Nanobody design against Chitiniphilus group III truncated hemoglobin

The target is group III truncated hemoglobin from Chitiniphilus.

Target sequence: MSSLAYAIGIDRIMAVIDDFIDVASQHPVMIALISRAPAATPWRQRLLAFWYAALDGESYRLAARNDEASLFNLVGSSEWRTLDEVLRGAIERNLPPYLARQWDRRLDSIGESIPG

Starting nanobody, numbered sequentially along the chain: QVQLVESGGGPVEAGGSLRLSCAASGRTDGIRRMAWFRQAPGKEREFLSVLNLRFSIISIADSVKGRFTMSRDPAKITVYLQMNGLKPEDTAVYYCAAVKIVEGFLLRLPEEYDDWGQGTQVTVSS

Predicted complex (target, then binder):
Amino acid sequence: MSSLAYAIGIDRIMAVIDDFIDVASQHPVMIALISRAPAATPWRQRLLAFWYAALDGESYRLAARNDEASLFNLVGSSEWRTLDEVLRGAIERNLPPYLARQWDRRLDSIGESIPG
Amino acid sequence: QVQLVESGGGPVEAGGSLRLSCAASGRTDGIRRMAWFRQAPGKEREFLSVLNLRFSIISIADSVKGRFTMSRDPAKITVYLQMNGLKPEDTAVYYCAAVKIVEGFLLRLPEEYDDWGQGTQVTVSS
């Protein structure tokens, strides 16, 4: 089975992550959220690890982390709505529509899950 | 290597204004953030503002919001810090910093920046 991570390619995954970080870094909700984590948290590396795993198969359990530094522990919260909106924007700006829709659907699946 | 040169510092009376400049040269392609910090005597470096060069988004520290503004020259990699309503507690060495690989969201820590200027002194008299 071909993986979505492979089809998108790591360079474009990183472009989405870099775009997400750029936009989220100015958002008050995201700032409040990331202030819960240690100040030097390597968010780029953590987001890459999560999304590569989440896009590599149909499961995201291996990428999930059990701490406040994992933004995806917020599924179901009001903060998730903001994260979701910013991320979808980054996806759509950096991918051709066919791939963007597939990543958006993976994000939909995560959004329907109970925070772990 | 990225070279950063700050200018525009100097003595100023309380209530006055200064405009600092930071020109980047050398291997400037790929710079993702440029920032202003300051260091008062006996204190740690304090974040003031950061520019996202890709999207031209600026964030300013709450402690100076309303008095300091950051801007950029659209034609070259030069950033500015406009400082108004200066107070004696603004006396510090002001530093420009830059980074190509952005690992965090806020970029408010000096450790998150790879390249630094030598600084320009701002001295605010009462």

All structures and outcomes here are computer predictions, and none has been tested in the lab.

The first mutant is I57N/V102D. The binder's I57, in CDR2, rests against target Q26, while V102, in CDR3, only grazes target I21 and R44. The pair is predicted to weaken binding greatly, and the starting nanobody remains the best design so far. No reliable pose emerges. Both swaps replace a hydrophobic side chain with a polar or charged one, but their effects cannot be separated.

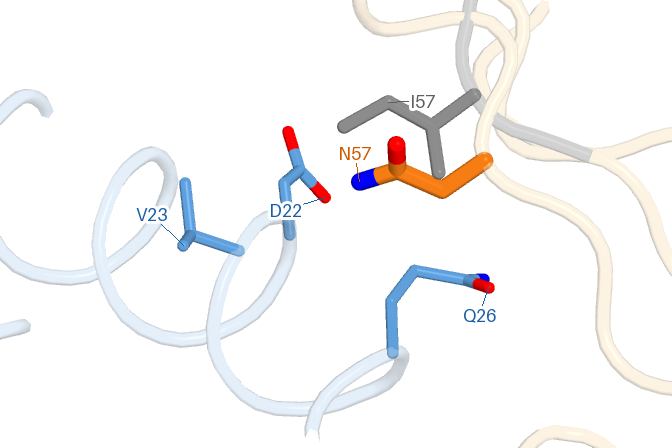
I57N beside target D22, V23 and Q26, with the old side chain in gray, the new one in orange and target residues in blue. In every panel, a dashed line is a polar contact in that particular model; the text follows the consensus of the predictions, so the two can differ.

E103Y/G104L changes adjacent CDR3 residues. E103 makes backbone-to-backbone hydrogen bonds with target W43 and R44, lies against R44 and Q45, and hydrogen bonds to Q45. G104 brushes target I21, T41 and W43. This mutant is expected to reduce affinity and is dropped. Its placement is uncertain, but larger side chains could disturb the close approach that backbone pairing requires.

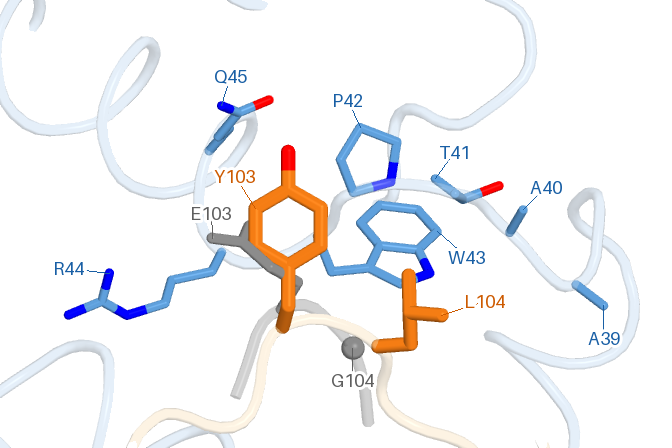
E103Y/G104L along the target stretch from A39 to Q45.

R54S shortens a CDR2 arginine that hydrogen bonds to target N94. The mutant is predicted to bind more weakly and is not kept. The model finds no dependable pose. Serine lacks both the reach and the positive charge of arginine, which may matter near the target's acidic D19 and D22.

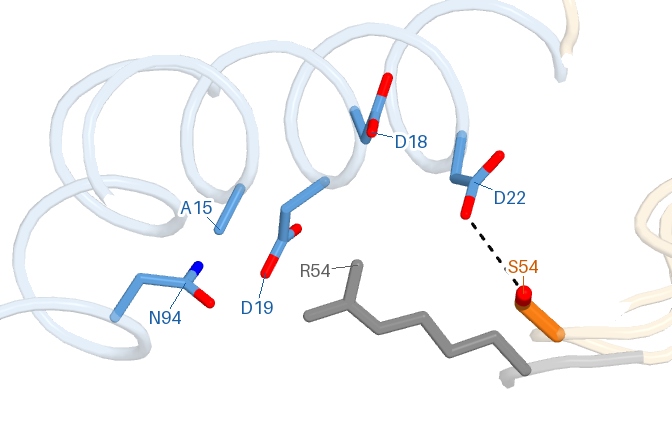
R54S with target D18, D19, D22 and N94.

In CDR3, L106 lies against the target's helical residues I31 and I34. Swapping it for valine, L106V, is predicted to weaken binding, so leucine stays. The complex is too uncertain to give new contacts. Valine is still hydrophobic, but it is shorter and branches closer to the backbone, so it may fall short of these isoleucines.

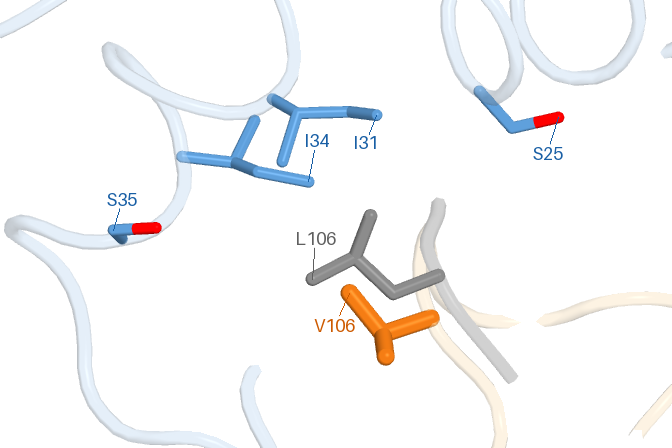
L106V near target I31, I34 and S35.

L53M alters a CDR2 residue with no consistent target contact. The swap is expected to enhance affinity, and this mutant becomes the best design so far. M53 has no lasting contact either, but its neighbor R54 now lies against target D22. The benefit may be indirect, with methionine changing how the loop presents that arginine.

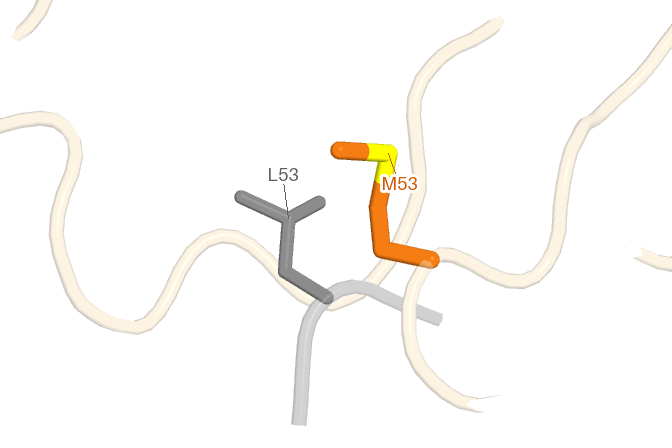
L53M, with no target residue close enough to be drawn.

R33K, made on the L53M design, replaces a CDR1 arginine that forms a salt bridge with target D22 and a hydrogen bond with S25. Binding is predicted to weaken sharply, and R33 is retained. The mutant has no trustworthy pose. Since lysine keeps the charge, the position probably depends on arginine's longer reach and its broad guanidinium group, which can hydrogen bond in several directions at once.

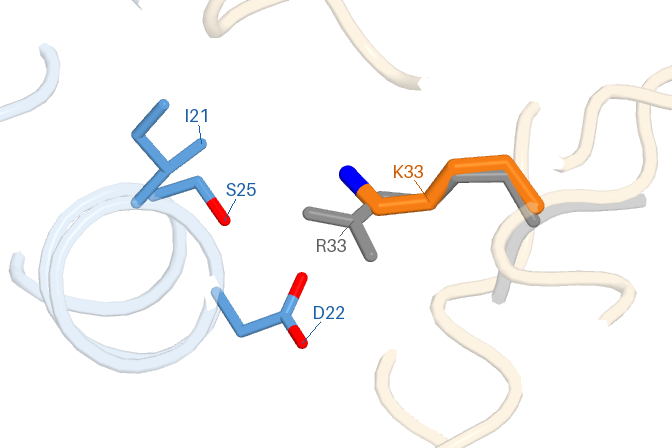
R33K facing target I21, D22 and S25.

R54Y puts an aromatic ring in CDR2. In the best design so far, R54 forms salt bridges with target D19 and D22 and rests on D22, while also lying near the like charge of target R93. The mutant is predicted to bind far more weakly and is set aside. It cannot be placed with confidence. Losing the attraction to the aspartates probably outweighs any relief from repulsion by R93.

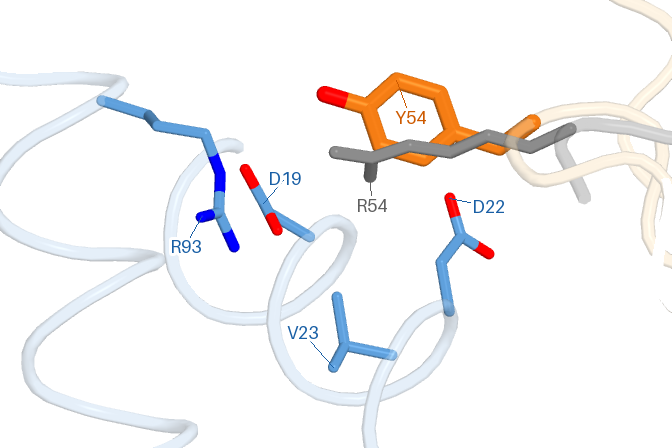
R54Y among target D19, D22, V23 and R93.

F55H swaps one ring for another in CDR2, where F55 covers target D22, V23 and Q26. A large reduction in affinity is expected, and the swap is discarded. With no settled pose, the reason is tentative: the more polar histidine may be a poor partner for V23 and the nonpolar parts of the neighboring side chains.

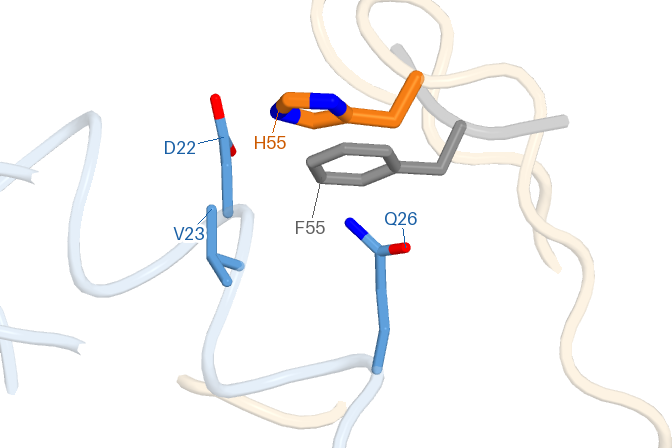
F55H over target D22, V23 and Q26.

F55R/I57A changes both the phenylalanine on target D22, V23 and Q26 and the isoleucine on Q26. Together the swaps are predicted to weaken binding, and neither is carried forward. The binding mode is unresolved. Arginine may suit the patch around V23 poorly, or alanine may be too small to reach Q26.

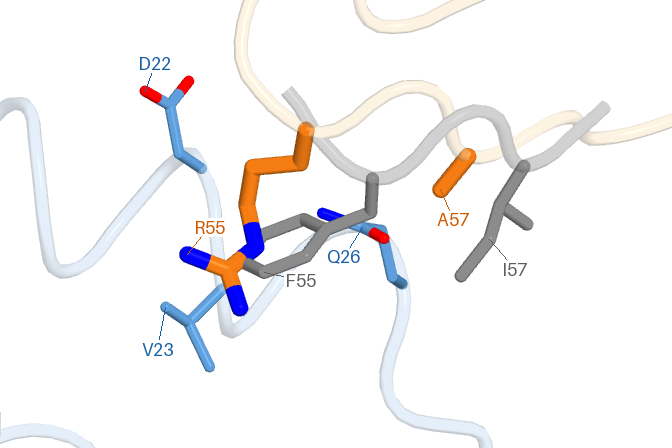
F55R/I57A beside target D22, V23 and Q26.

E103V/G104N returns to CDR3. Here E103 pairs its backbone with target W43 and R44, and its side chain lies along R44 and forms a salt bridge with it. G104 makes only glancing contact with target I21, T41 and W43. This mutant is predicted to bind much more weakly and is dropped. No clear pose results. Like E103Y/G104L, it removes both a negative charge near R44 and a flexible glycine, and either loss could be responsible.

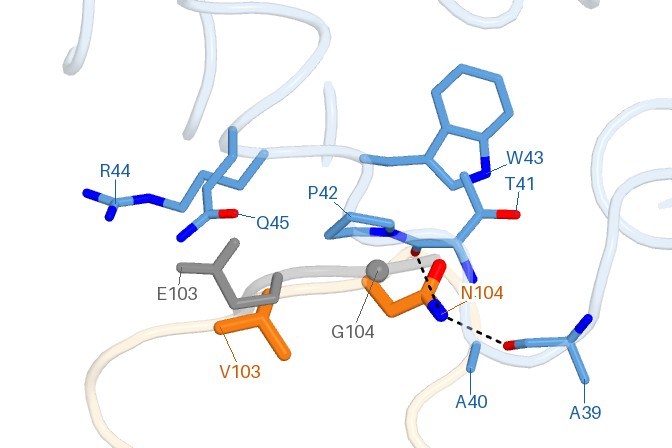
E103V/G104N next to target T41, P42, W43, R44 and Q45.

F105W enlarges the CDR3 ring that nestles among target F20, I21, A24, S25, I34 and W43. The swap is expected to reduce affinity, so phenylalanine stays. Tryptophan occupies the same site and keeps most of those partners, but loses I21 and picks up M30. The shift suggests that this largely hydrophobic pocket fits phenylalanine better than a bulkier ring.

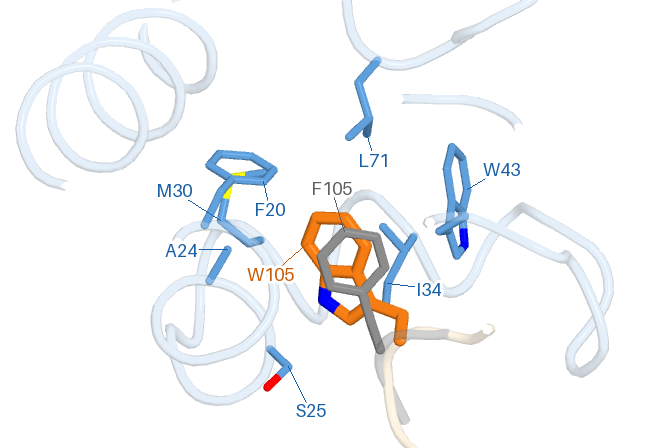
F105W among target F20, A24, S25, M30, I34 and W43.

F105V/L109Y shrinks the same pocket residue and also replaces the CDR3 leucine that rests on A39 and A40 in a target loop. The combination is predicted to weaken binding severely and is not kept. The model cannot place it reliably. Valine would probably leave much of the pocket empty, although tyrosine could also fit poorly against the alanines.

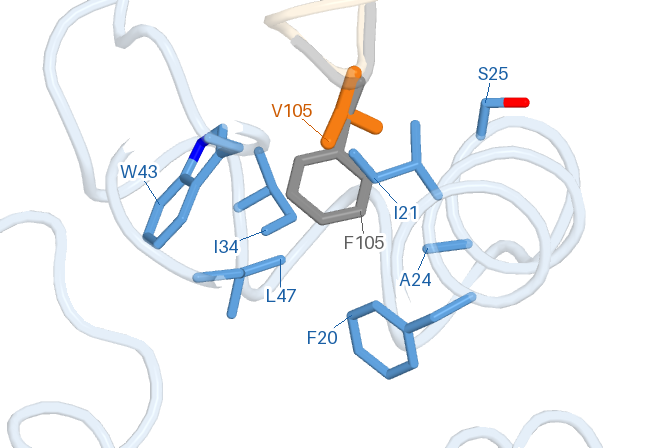
F105V with target F20, I21, A24, I34, W43 and L47.

L106S puts a small polar residue in place of the leucine, which in the best design so far contacts target I34. Predicted binding is far weaker, and L106 is again retained. The pose is indeterminate. Taken with L106V, this suggests that the position needs both length and hydrophobicity: valine gives up the first, and serine gives up both.

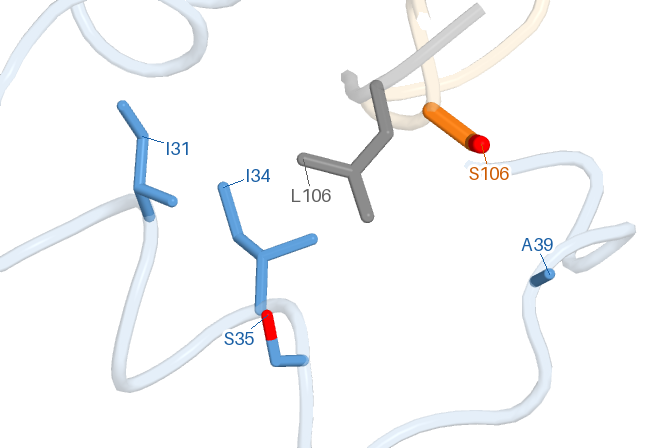
L106S near target I31, I34, S35 and A39.

N52R/I57L changes CDR2, where N52 hydrogen bonds to the backbone of target D22 and I57 touches Q26. The mutant is predicted to bind more weakly, so both swaps are dropped. R52 keeps the D22 bond, adds hydrogen bonds to the backbone and side chain of target S25, and lies against D22, S25 and Q26. L57 touches target V23 as well as Q26, and F55 gains target D19.

Meanwhile, the binder's R32 loses its hydrogen bond to the backbone of target D18, R33 loses its bond to S25, and R54 no longer rests on D22. The new contacts seem to come at the expense of the existing arginine network, though neither swap is tested alone.

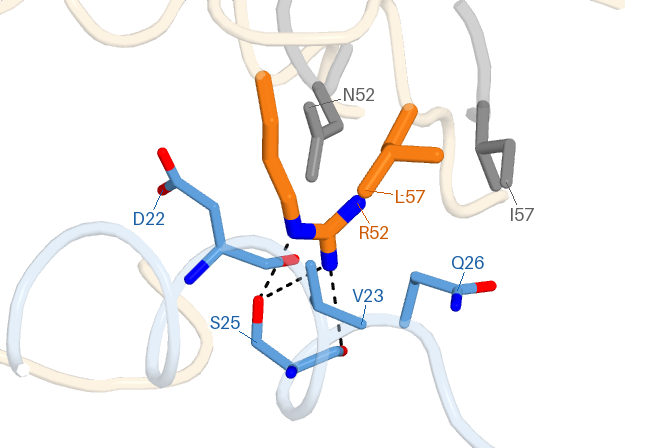
N52R/I57L against target D22, V23, S25 and Q26.

R54H places histidine where arginine bridges target D19 and D22, close to R93. The swap is expected to reduce affinity greatly and is discarded. No convincing pose is found. Histidine is shorter and mostly uncharged at neutral pH, so it is unlikely to sustain those salt bridges.

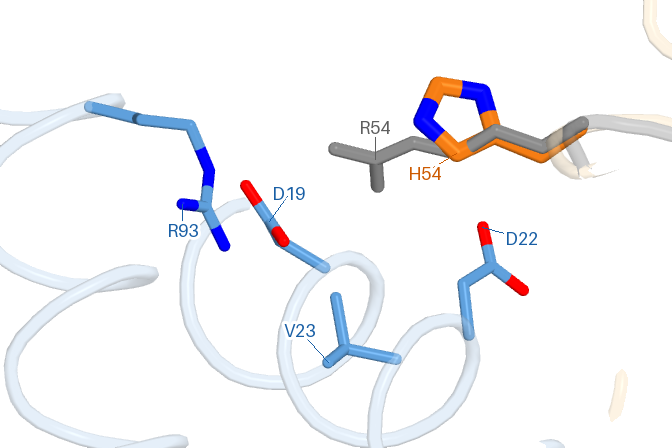
R54H with target D19, D22, V23 and R93.

R54E reverses the charge at this same position, between the target's aspartates and R93. The mutant is predicted to bind far more weakly, leaving L53M as the best design so far. Its pose is also uncertain. Glutamate might attract R93, but it would repel D19 and D22. The serine, tyrosine, histidine and glutamate results all fit a need for a long, positive side chain here.

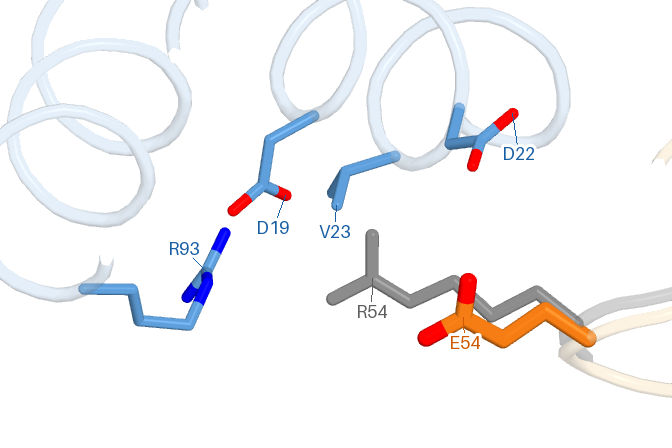
R54E, laid onto the earlier design's pose, near target D19, D22 and R93.

F55V/I57T introduces smaller, beta-branched residues into CDR2, where F55 lies on target D22, V23 and Q26 and I57 on Q26. The pair is predicted to strengthen binding greatly, and the best design so far now carries L53M/F55V/I57T. V55 keeps V23 and Q26 but leaves D22, while T57 still touches Q26. The binder's R54 now also rests on target D19 and is no longer close to R93. Less bulk may let that arginine settle against the aspartates while valine preserves a nonpolar contact, but neither swap can be credited alone.

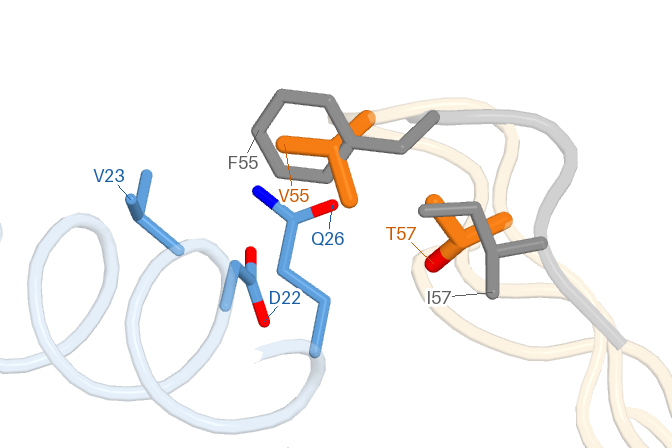
F55V/I57T beside target D22, V23 and Q26.

V102P, added to that design, changes the CDR3 valine that skims target I21 and R44. It is expected to enhance affinity and is kept. P102 only grazes R44, so direct contacts do not explain the gain. Proline restricts the backbone and may help hold the loop in shape for E103 and F105.

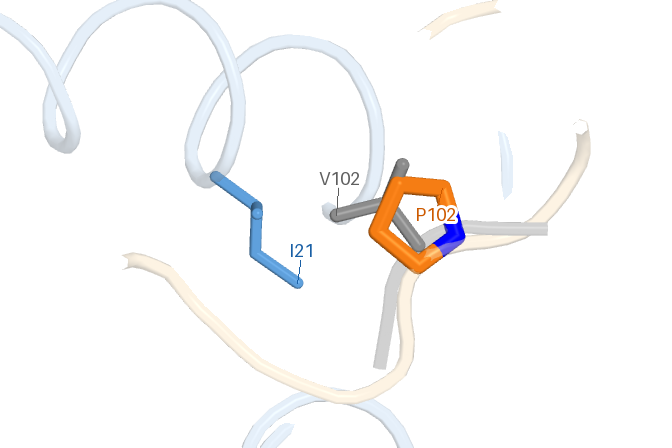
V102P near target I21.

The best design overall carries L53M/F55V/I57T/V102P. It has a confidently modelled interface and is predicted to bind far more tightly than the starting nanobody.

Final sequence: QVQLVESGGGPVEAGGSLRLSCAASGRTDGIRRMAWFRQAPGKEREFLSVLNMRVSTISIADSVKGRFTMSRDPAKITVYLQMNGLKPEDTAVYYCAAVKIPEGFLLRLPEEYDDWGQGTQVTVSS

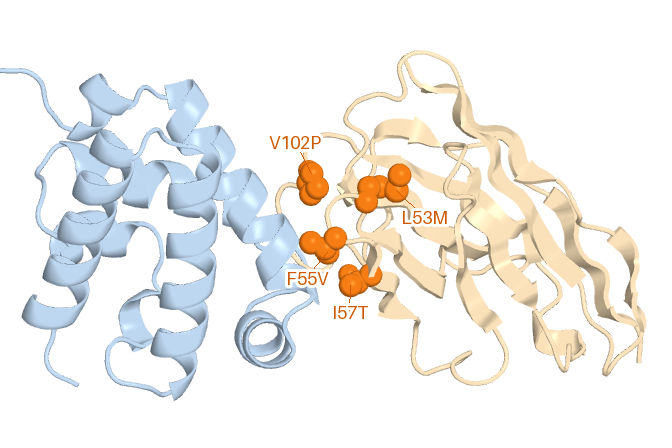
The final complex, with the target in pale blue, the binder in pale orange and side chains that differ from the start as orange spheres.

The predictions favor a binder that meets the target's acidic helix face with arginines. The binder's R32 forms salt bridges with D18 and D22, R33 with D22, and R54 with D19 and D22, while N52 hydrogen bonds to target S25 and the D22 backbone. Lysine is a poor substitute at 33, as is every replacement tried at 54. Beside them, the compact pair V55 and T57 suits target V23 and Q26.

On the hydrophobic side, the models prefer the binder's F105 in the pocket lined by target F20, I21, A24, I34, W43 and L47, with L106 on I31 and I34. L109 covers target A39 and A40, I101 rests on R44, and E103 pairs its backbone with W43 and R44. Binder positions 53 and 102 favor methionine and proline despite little or no target contact, perhaps through loop shape. The predictions argue against resizing F105, shortening L106, replacing E103 and G104 together, putting histidine at 55, or adding CDR2 contacts that displace those of the arginines.